# Substitutions in a nanobody modelled against holo-[acyl-carrier-protein] synthase

Target, holo-[acyl-carrier-protein] synthase from unclassified Gemmatimonadota (possibly a single domain): MGTIGVGIDVVPVERVQEMLDRHGDRVLKRLFTPGELARATDLAHQALHLAGRLAAKEAAYKALSADGADLGIGWQSIEVERLADGRPQLVLHGPALARFRALGASRCHVSLSHDGGVAAAIVLIE

Starting binder, a 114-residue nanobody: QVQLVESGGGLVQVGGSLRLSCVVSGSISRTDDMGWYRQAPGKRREMVADIIGRDLTEYAGSVKGRFTISRDNAKKTSYLQMNNVKPEDTGVYYCRLSSLGTYWGQGTQVTVSS

A model of the two together, with the target as the first chain:
Amino acid sequence: MGTIGVGIDVVPVERVQEMLDRHGDRVLKRLFTPGELARATDLAHQALHLAGRLAAKEAAYKALSADGADLGIGWQSIEVERLADGRPQLVLHGPALARFRALGASRCHVSLSHDGGVAAAIVLIE
Amino acid sequence: QVQLVESGGGLVQVGGSLRLSCVVSGSISRTDDMGWYRQAPGKRREMVADIIGRDLTEYAGSVKGRFTISRDNAKKTSYLQMNNVKPEDTGVYYCRLSSLGTYWGQGTQVTVSS
């Protein structure tokens, strides 16, 4: 089995903080699943946690569209969970899951990191 | 270095239409945030419209239904289509880009006259 797609994205934490300041919680409900928002309860670190999730969602979108297709996959179709050991995991729903299956993919990997006020994510689909 | 240049401002009659453009120099991602703000004399700069990431749009209540924000990533351009303009729409309109940093244009004047 080989790599079907790979995506990377970087999200400045300040961009997310500015988004929250401009639009409040309403925009968050458009970008994140209820599960993702429920786990981002620490206001002091909310923007950091959400920046990581946003980067992962964008990286996953890019990985699913690696052949250049514009998929129309919404933000809620790609969810970031944490495993019991704290590692991130992607859960694909609806159009994202349909695309994953159409590509013949069987595994989806995600890695997150942050430093210097920037969150980064890489997603690999095989 | 990223620079933003607005154009398309000017004098427009009440009820008329105007289209503002903002061209970005430098690299942009289709997932960067782009927006338009305005400032009337003696007032604070206020959000008019935002594109958040690829496709989520938000509008100030006072312009919803009348203004439309869009982007053309190939041309690195953000547009604000202003329809059915009112006197209270008068002000300097600023383009905004949120990428690895926050960038503003120098502004373009819109004056709505009766």
């Amino acid at each position: 089995m080989g790599t079907i797609g790979v995506g990377i994205d970087v999200v400045p934490v300040e961009r997310v903080q500015e988004m929250l300041d401009r639009h409040g919680d309403r925009v968050l409900k458009r970008l994140f699943t209820p599960g993702e928002l429920a786990r981002a309860t620490d206001l002091a670190h909310q923007a950091l946690h959400l920046a990581g999730r946003l980067a992962a969602k964008e990286a996953a979108y890019k990985a699913l569209s690696a052949d250049g297709a514009d998929l129309g996959i919404g933000w809620q179709s790609i969810e970031v969970e944490r495993l019991a050991d704290g590692r991130p995991q992607l859960v694909l729903h609806g159009p994202a899951l349909a695309r994953f299956r159409a590509l013949g993919a069987s595994r989806c990997h995600v890695s997150l990191s942050h430093d210097g006020g920037v969150a980064a994510a890489i997603v690999l689909i095989e | 270095q990223v620079q933003l240049v607005e154009s398309g401002g000017g004098l427009v009659q009440v009820g008329g239409s105007l289209r503002l453009s903002c061209v970005v120099s430098g690299s942009i991602s289709r997932t960067d945030d782009m927006g338009w703000y305005r400032q009337a004399p003696g007032k604070r700069r206020e959000m008019v419209a935002d594109i958040i990431g690829r496709d989520l749009t938000e509008y100030a209540g006072s312009v919803k239904g009348r203004f439309t924000i869009s982007r053309d990533n190939a041309k690195k351009t953000s547009y604000l289509q202003m329809n059915n303009v009112k006197p209270e729409d008068t002000g300097v309109y600023y383009c905004r880009l949120s990428s690895l940093g926050t960038y503003w244009g120098q502004g373009t004047q819109v004056t709505v006259s009766s």

The site was largely helical, with the target's Met19, Val27, Leu31 and Trp75 offering nonpolar surface among charged residues such as Arg15, Arg22, Arg30 and Glu58. The starting binder met it mainly through CDR2, with further contacts from CDR1 and CDR3. Residues were numbered sequentially along each chain, not by an antibody scheme. All structures and binding effects described here were computed, not measured.

(1) The first mutant carried L100R in CDR3, where Leu100 had only grazed the target's Val10 and Pro12. Introducing L100R increased the predicted affinity over the starting binder, and the mutant became the running best. Arg100 also reached the target's Glu14 and Val118, but only lightly. A positive charge near Glu14 may have helped, although such faint contacts did not explain the gain.

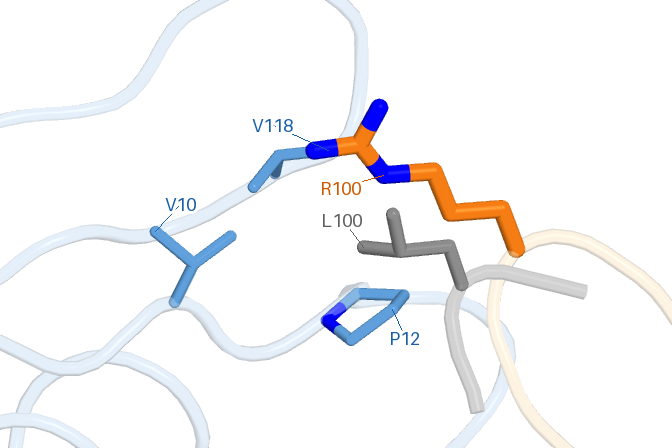
Close-up of L100R by the target's Val10, Pro12 and Val118, with the old side chain gray, the new one orange and target residues blue. Here and below, any dashes link polar atoms that lie close in one sampled model; some don't hold up in repeat predictions, and the text doesn't count them.

(2) I52N replaced a CDR2 isoleucine that lay against the target's Met19, His23 and Val27. Judged against the running best, the mutant's predicted hold was far looser. No reliable pose emerged. A polar amide was probably a poor substitute for branched hydrocarbon on this mostly nonpolar patch.

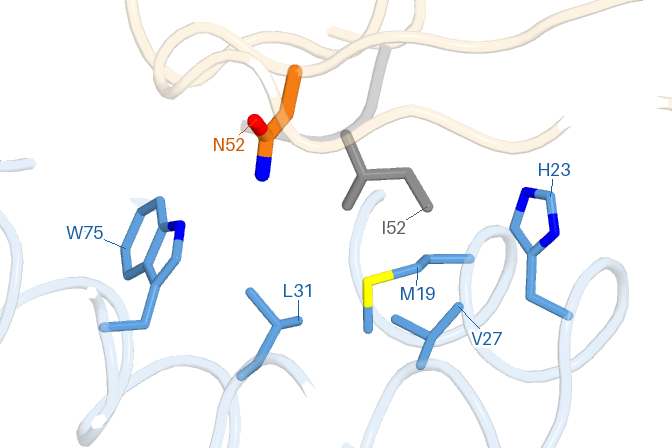
I52N laid onto the earlier pose, near the target's Met19, His23 and Val27.

(3) G53A added a methyl group to a CDR2 glycine that had barely reached the target's Arg15. The mutant was predicted to associate about as readily as the running best and was not kept. Ala53 rested against the target's Trp75, suggesting that there was room for a side chain but that a methyl buried too little to matter.

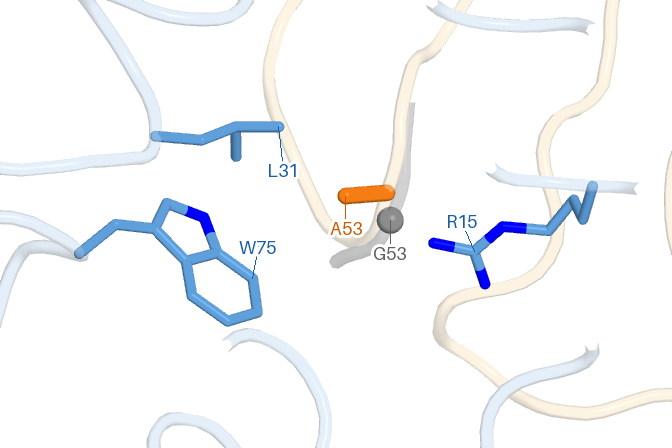
G53A with the target's Arg15, Leu31 and Trp75.

(4) D50R/G53R altered that glycine together with Asp50, which had formed a salt bridge with the target's Arg22 and a hydrogen bond to its His23. The computed effect on binding was strongly unfavorable. The binder could not be placed with confidence. Two new positive charges facing the target's Arg15 and Arg22 may have been repelled, but their separate effects were unknown.

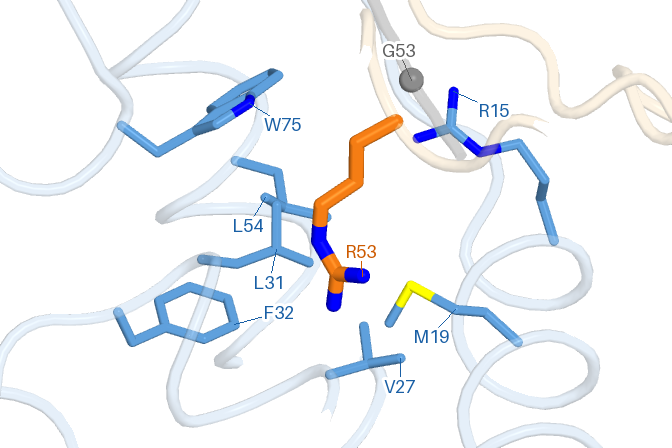
G53R overlaid on the earlier pose, among target residues including Arg15, Met19 and Leu31.

(5) G53F/R100W put aromatic rings at two positions, Gly53 and Arg100, that had made only glancing contacts. The pair was a predicted winner for binding and became the running best. Phe53 nestled among the target's Val11, Arg15, Met19, Leu54 and Trp75, while Trp100 covered its Val10, Pro12 and Val118. New salt bridges joined binder Arg30 to target Glu58 and binder Asp32 to target Arg15. Burial of nonpolar surface was the likely benefit, though neither ring could be credited alone.

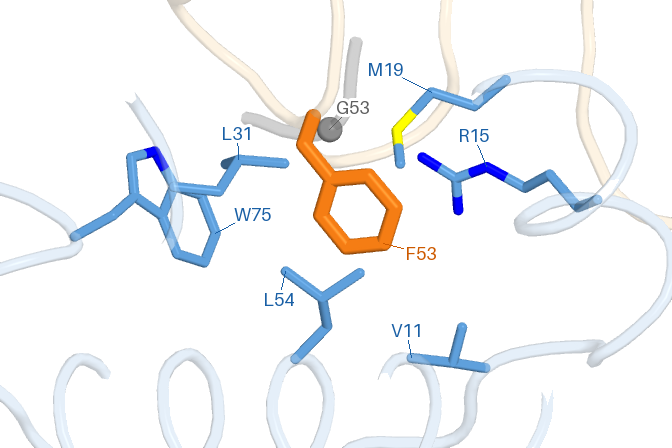
G53F with target residues including Val11, Met19, Leu54 and Trp75.

(6) R54N removed a CDR2 arginine that paired with the target's Glu58 and lay against its Tyr61 and Trp75. The substitution left the predicted affinity essentially unchanged and was not retained. Asn54 made no consistent contact, and a few polar links elsewhere lapsed. The binder's Arg30, however, gained contacts with the target's Glu58, Ile73 and Trp75, plausibly taking over from Arg54.

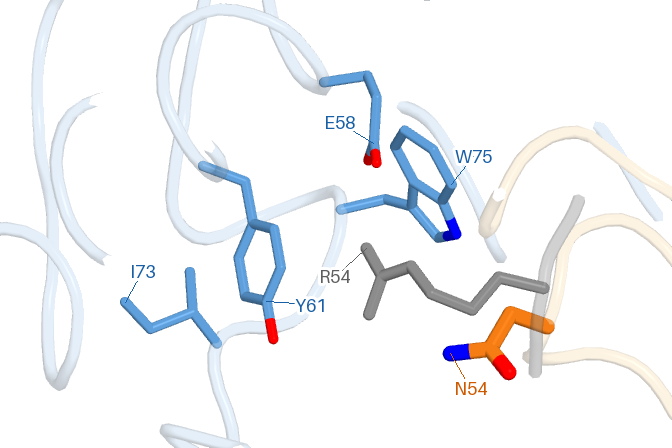
R54N beside the target's Glu58, Tyr61, Ile73 and Trp75.

(7) D55V/S99E changed Asp55, which was hydrogen-bonded to the target's Trp75, and Ser99, which brushed its Pro12 and Arg15. The modelled hold was much looser than that of the running best. No dependable complex was obtained, so it remained unclear whether the branched valine in CDR2, the added charge in CDR3 or both were responsible.

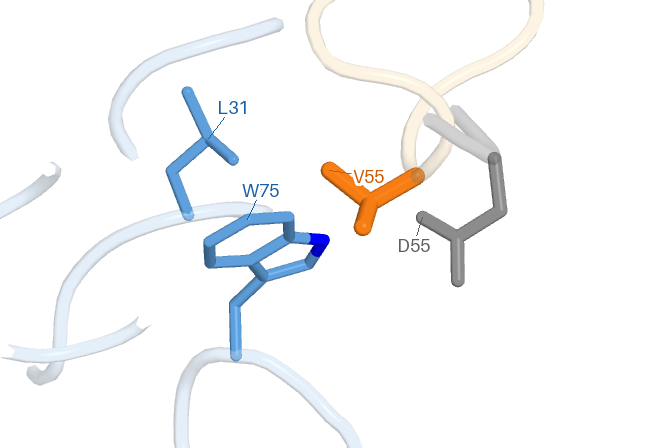
D55V superimposed on the earlier pose, near the target's Leu31 and Trp75.

(8) D33N neutralized a CDR1 aspartate that bridged to the target's Arg15 and Arg22. This mutant was expected to associate less readily than the running best. Asn33 merely leaned on Arg15, and the binder's Asp50 also lost its salt bridge to Arg22, which took a hydrogen bond from the binder's Tyr37 instead. In this pose, the lost charge pairs apparently outweighed that replacement.

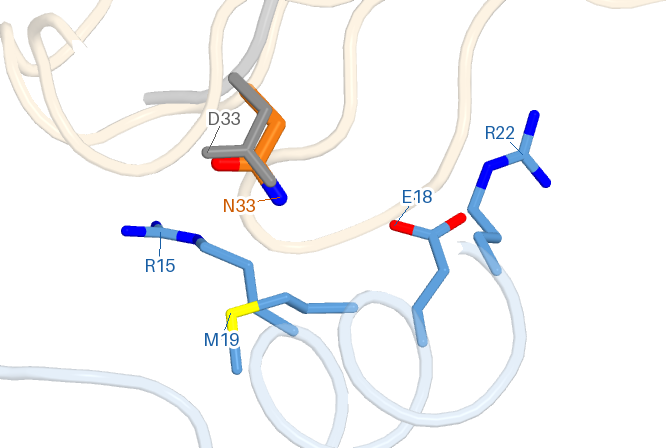
D33N with the target's Arg15, Glu18, Met19 and Arg22.

(9) R54P again replaced the arginine that contacted the target's Glu58, Tyr61 and Trp75. Its predicted effect on binding was highly unfavorable. The model gave no trustworthy pose. Because asparagine had been tolerated here, the likelier cause was proline's rigid backbone and missing amide hydrogen, which could distort CDR2.

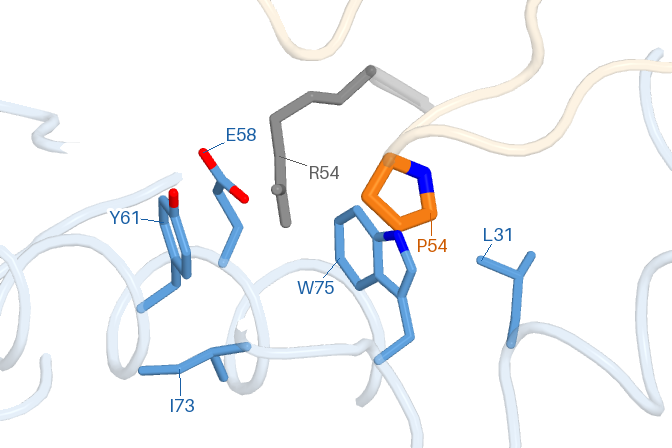
R54P placed on the earlier pose, by the target's Glu58, Tyr61 and Trp75.

(10) T31H/D33N/R54N/D55A combined four substitutions. Thr31 had touched the target's Arg15 and Glu58, Asp33 its Arg15 and Arg22, Arg54 its Glu58, Tyr61 and Trp75, and Asp55 its Trp75. The combination was a winner in the prediction and became the running best. The pose shifted. His31 hydrogen-bonded to the target's Asp9 and Arg15 and pressed against Val11, Glu58 and Trp75. Asn33 bonded to the target's Arg15, Asn54 lay on its Trp75, and the Ala55 backbone bonded to its Arg30. The binder's Ser29 gained hydrogen bonds to the target's Asp9 and Lys62, while binder Asp50 left Arg22 and His23. A richer CDR1 network probably repaid those losses. No single substitution could be credited, and D33N, predicted to weaken binding on its own, showed how much context could matter.

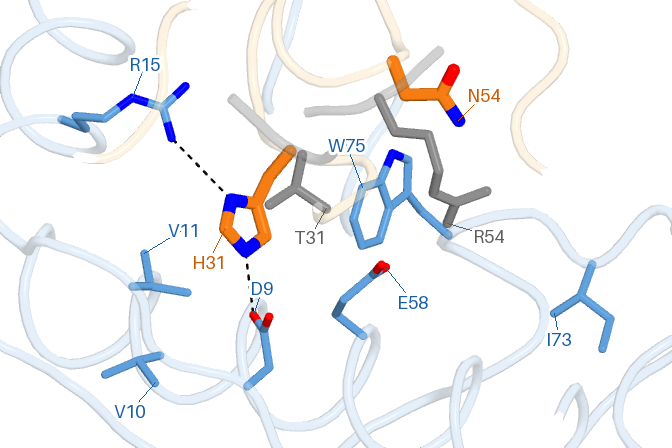
T31H/R54N with target residues including Asp9, Arg15, Glu58 and Trp75.

(11) S98G removed a CDR3 side chain that only skimmed the target's Arg15. Introducing it made little difference to the computed affinity, and it was not carried forward. Gly98 formed a backbone hydrogen bond to Arg15, which perhaps added little because several binder residues already engaged that arginine.

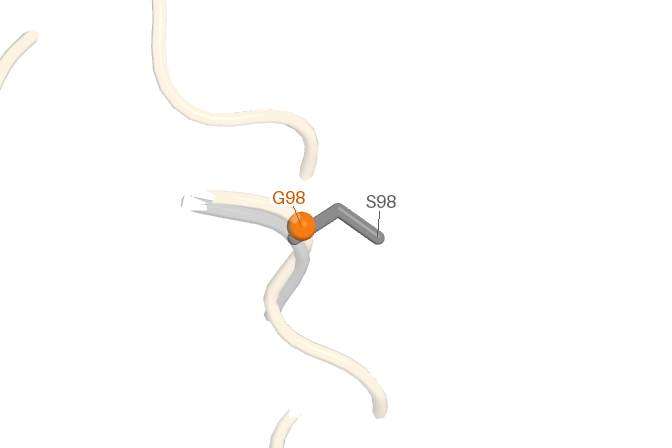
Close-up of S98G, with no target residue near enough to be drawn.

(12) L56D put an acid in place of a CDR2 leucine lying across the target's His23, Arg26, Val27 and Arg30. Against the running best, the predicted hold was far looser. Asp56 formed salt bridges with both arginines but gave up His23 and Val27, and the binder's Asn33 and Asn54 lost their contacts. Complementary charge, which is costly to strip of water, seemingly could not replace nonpolar packing.

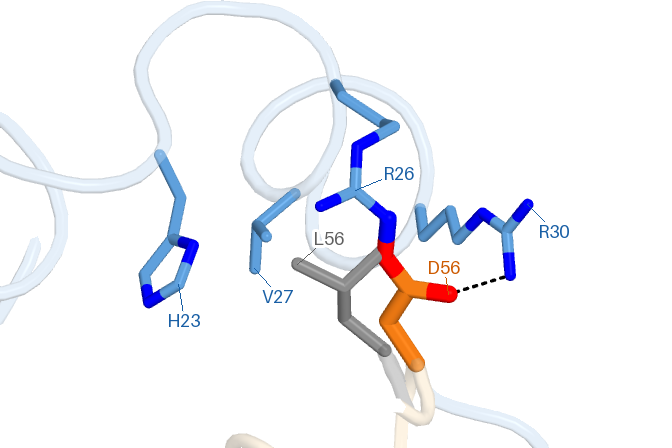
L56D against the target's His23, Arg26, Val27 and Arg30.

(13) R30Y/H31M/N54Y/W100Y spanned all three binding loops. The binder's Arg30 had engaged the target's Glu58, Tyr61, Ile73 and Trp75, and His31 its Asp9 and Arg15. Asn54 had rested on the target's Trp75, and Trp100 on its Val10, Pro12 and Val118. The mutant was predicted to associate far less readily than the running best. It had no well-defined pose. Loss of the CDR1 salt bridge and side-chain hydrogen bonds was one plausible cause among several.

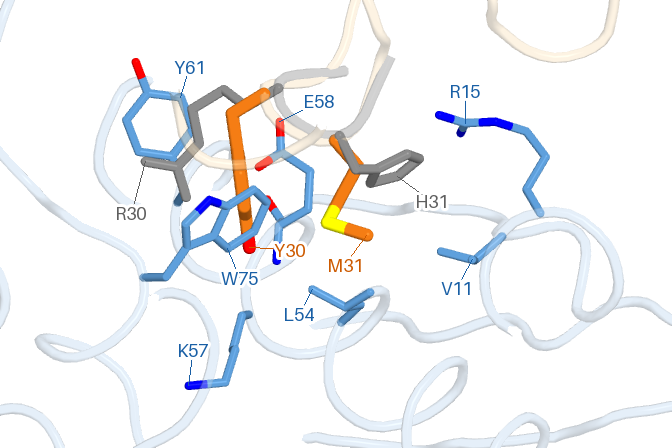
R30Y/H31M laid onto the earlier pose, near target residues including Arg15, Glu58 and Tyr61.

(14) D32F/F53D exchanged an acid and a ring. Asp32 had paired with the target's Arg15, and Phe53 had sat among its Arg15, Val16, Met19, Leu31 and Leu54. The computed effect on binding was strongly unfavorable. No convincing placement was found. The exchange removed a salt bridge and would have put a charge in a nonpolar pocket, and either could have been costly.

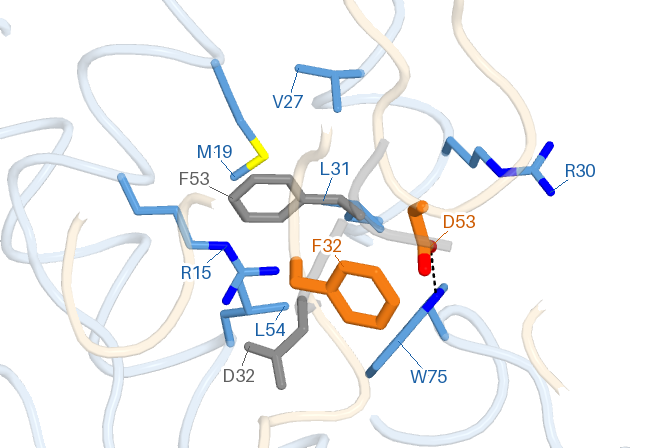
D32F/F53D with target residues including Arg15, Met19, Leu31 and Leu54.

(15) S29I/R30N/H31V/S98N replaced three consecutive CDR1 residues that bonded to the target's Asp9, Arg15, Glu58 and Lys62, along with the lightly engaged Ser98. The set was a heavy loser for predicted binding. Its pose could not be established. Isoleucine and valine have no side-chain hydrogen-bonding groups and asparagine has no charge, so the polar network probably failed, though no one substitution could be blamed.

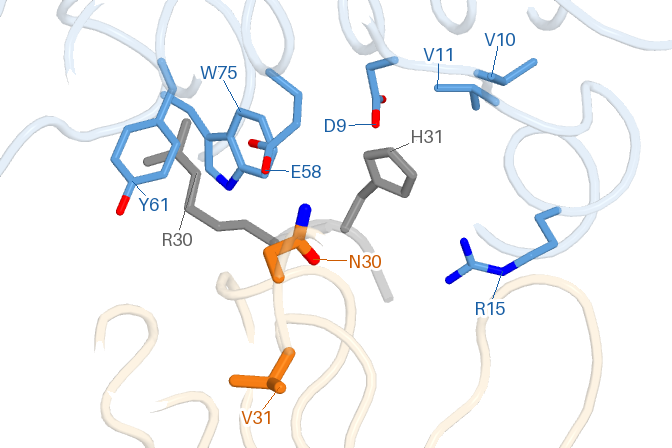
R30N/H31V overlaid on the earlier pose, by target residues including Asp9, Arg15 and Glu58.

(16) R30K/H31K placed lysines at the binder positions that engaged the target's Glu58 and Asp9, among other residues. Introducing the pair sharply decreased the predicted affinity. Lys30 kept the target's Tyr61, Ile73 and Trp75, and Lys31 formed a salt bridge with its Asp9, but both lost Glu58. The binder's Ser29 also lost its contacts. Positive charge alone apparently could not reproduce the flat shapes and multiple hydrogen bonds of arginine and histidine.

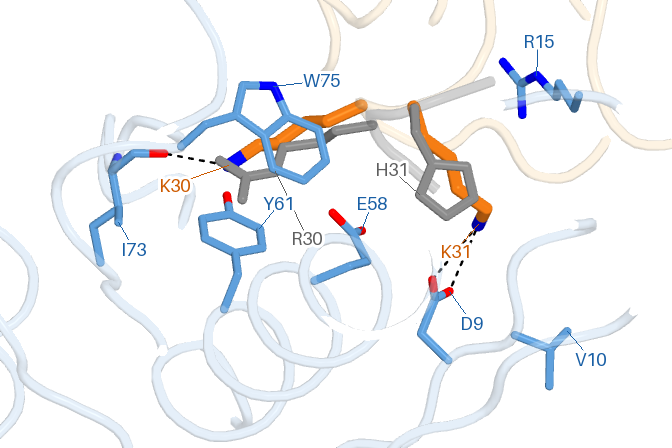
R30K/H31K with target residues including Asp9, Glu58, Tyr61 and Trp75.

(17) F53Y added a hydroxyl to the ring that sat among the target's Arg15, Val16, Met19, Leu31 and Leu54. The modelled hold was looser than that of the running best. Tyr53 hydrogen-bonded to the Arg15 backbone but no longer packed against Arg15 or Val16, and the binder's Asn33 and Asn54 lost their contacts. The pocket seemed to accommodate the extra polar group only at a cost to the surrounding fit.

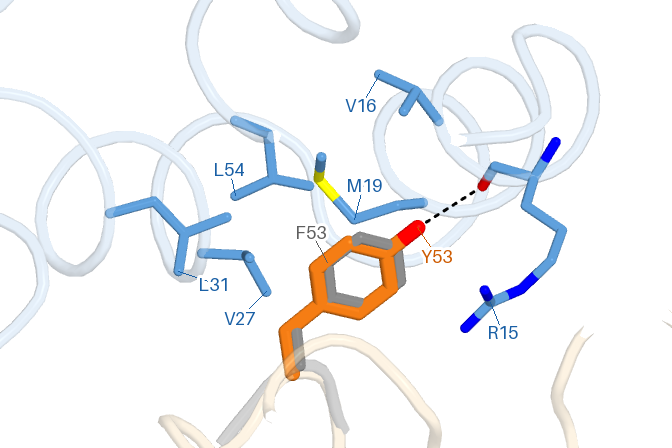
F53Y among target residues including Arg15, Val16, Met19 and Leu54.

(18) I28V shortened a CDR1 residue that just reached the target's Lys62. The mutant was predicted to associate about as readily as the running best, which stayed in place. Val28 had no lasting contact, and the binder's Ser29 lost its hydrogen bond to Lys62, suggesting that this edge of the interface contributed little.

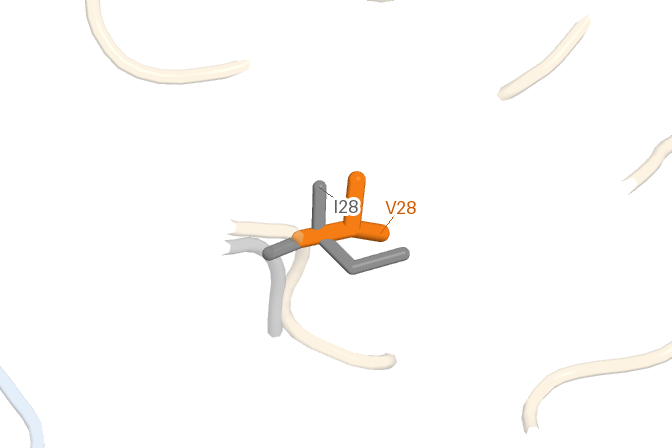
Close-up of I28V, with no target residue within drawing range.

(19) D32Q/L56Y/S99Y/W100I changed Asp32 and Ser99, respectively paired with and grazing the target's Arg15, together with Leu56 on its His23–Arg30 stretch and Trp100 on its Val10, Pro12 and Val118. The predicted effect on binding was very unfavorable. Tyr56 hydrogen-bonded to the target's His23 and kept much of the packing, but Gln32, Tyr99 and Ile100 made only slight contact, and His31 lost a hydrogen bond to Arg15. The missing salt bridge and reduced CDR3 packing were plausible contributors, though neither was tested alone.

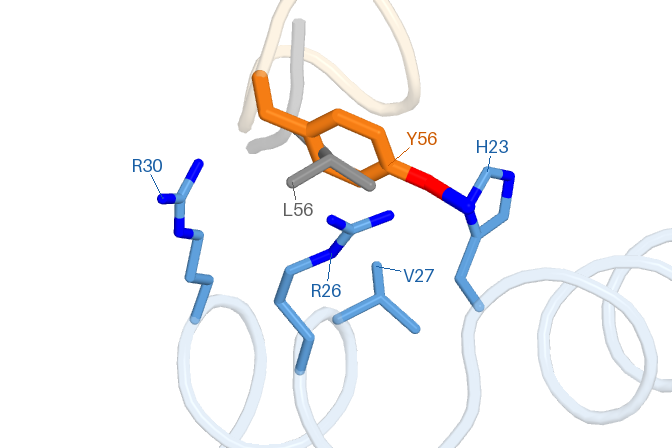
L56Y with the target's His23, Arg26, Val27 and Arg30.

The best design overall was mutant 10, which differed from the start by T31H/D33N/G53F/R54N/D55A/L100W. It was predicted to bind far better than the starting nanobody, with moderate confidence in the modelled interface.

Final binder: QVQLVESGGGLVQVGGSLRLSCVVSGSISRHDNMGWYRQAPGKRREMVADIIFNALTEYAGSVKGRFTISRDNAKKTSYLQMNNVKPEDTGVYYCRLSSWGTYWGQGTQVTVSS

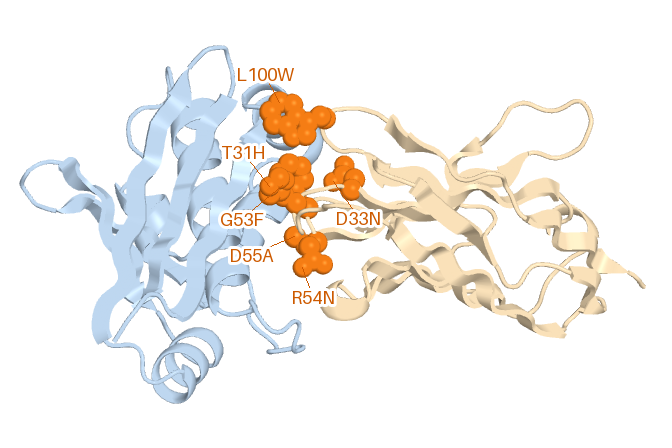
The whole final complex, with the target pale blue, the binder pale orange and side chains that differ from the start as orange spheres.

The predictions favored a binder that combined nonpolar packing with a closely fitted polar network. In CDR2, they favored phenylalanine at position 53 for the pocket lined by the target's Val16, Met19, Leu31 and Leu54, with aliphatic Ile52 and Leu56 on the helical surface around its His23. In CDR3, the best design used a broad ring, Trp100, to cover the target's Val10, Pro12 and Val118. In CDR1, the favored arrangement set binder Arg30 against target Glu58, His31 and Ser29 against Asp9, and Asp32 and Asn33 against Arg15, although support for these came mostly from combined substitutions. Binder positions 28 and 98 tolerated the small changes tried, and position 54 did not need its charge.

The predictions disfavored asparagine at 52, aspartate at 56, a hydroxyl on the ring at 53, proline at 54 and paired lysines at 30 and 31. Removing the charge at 33 was disfavored alone and succeeded only alongside other substitutions in a shifted pose. A new salt bridge or hydrogen bond was not enough when it came at the expense of existing packing or neighboring contacts.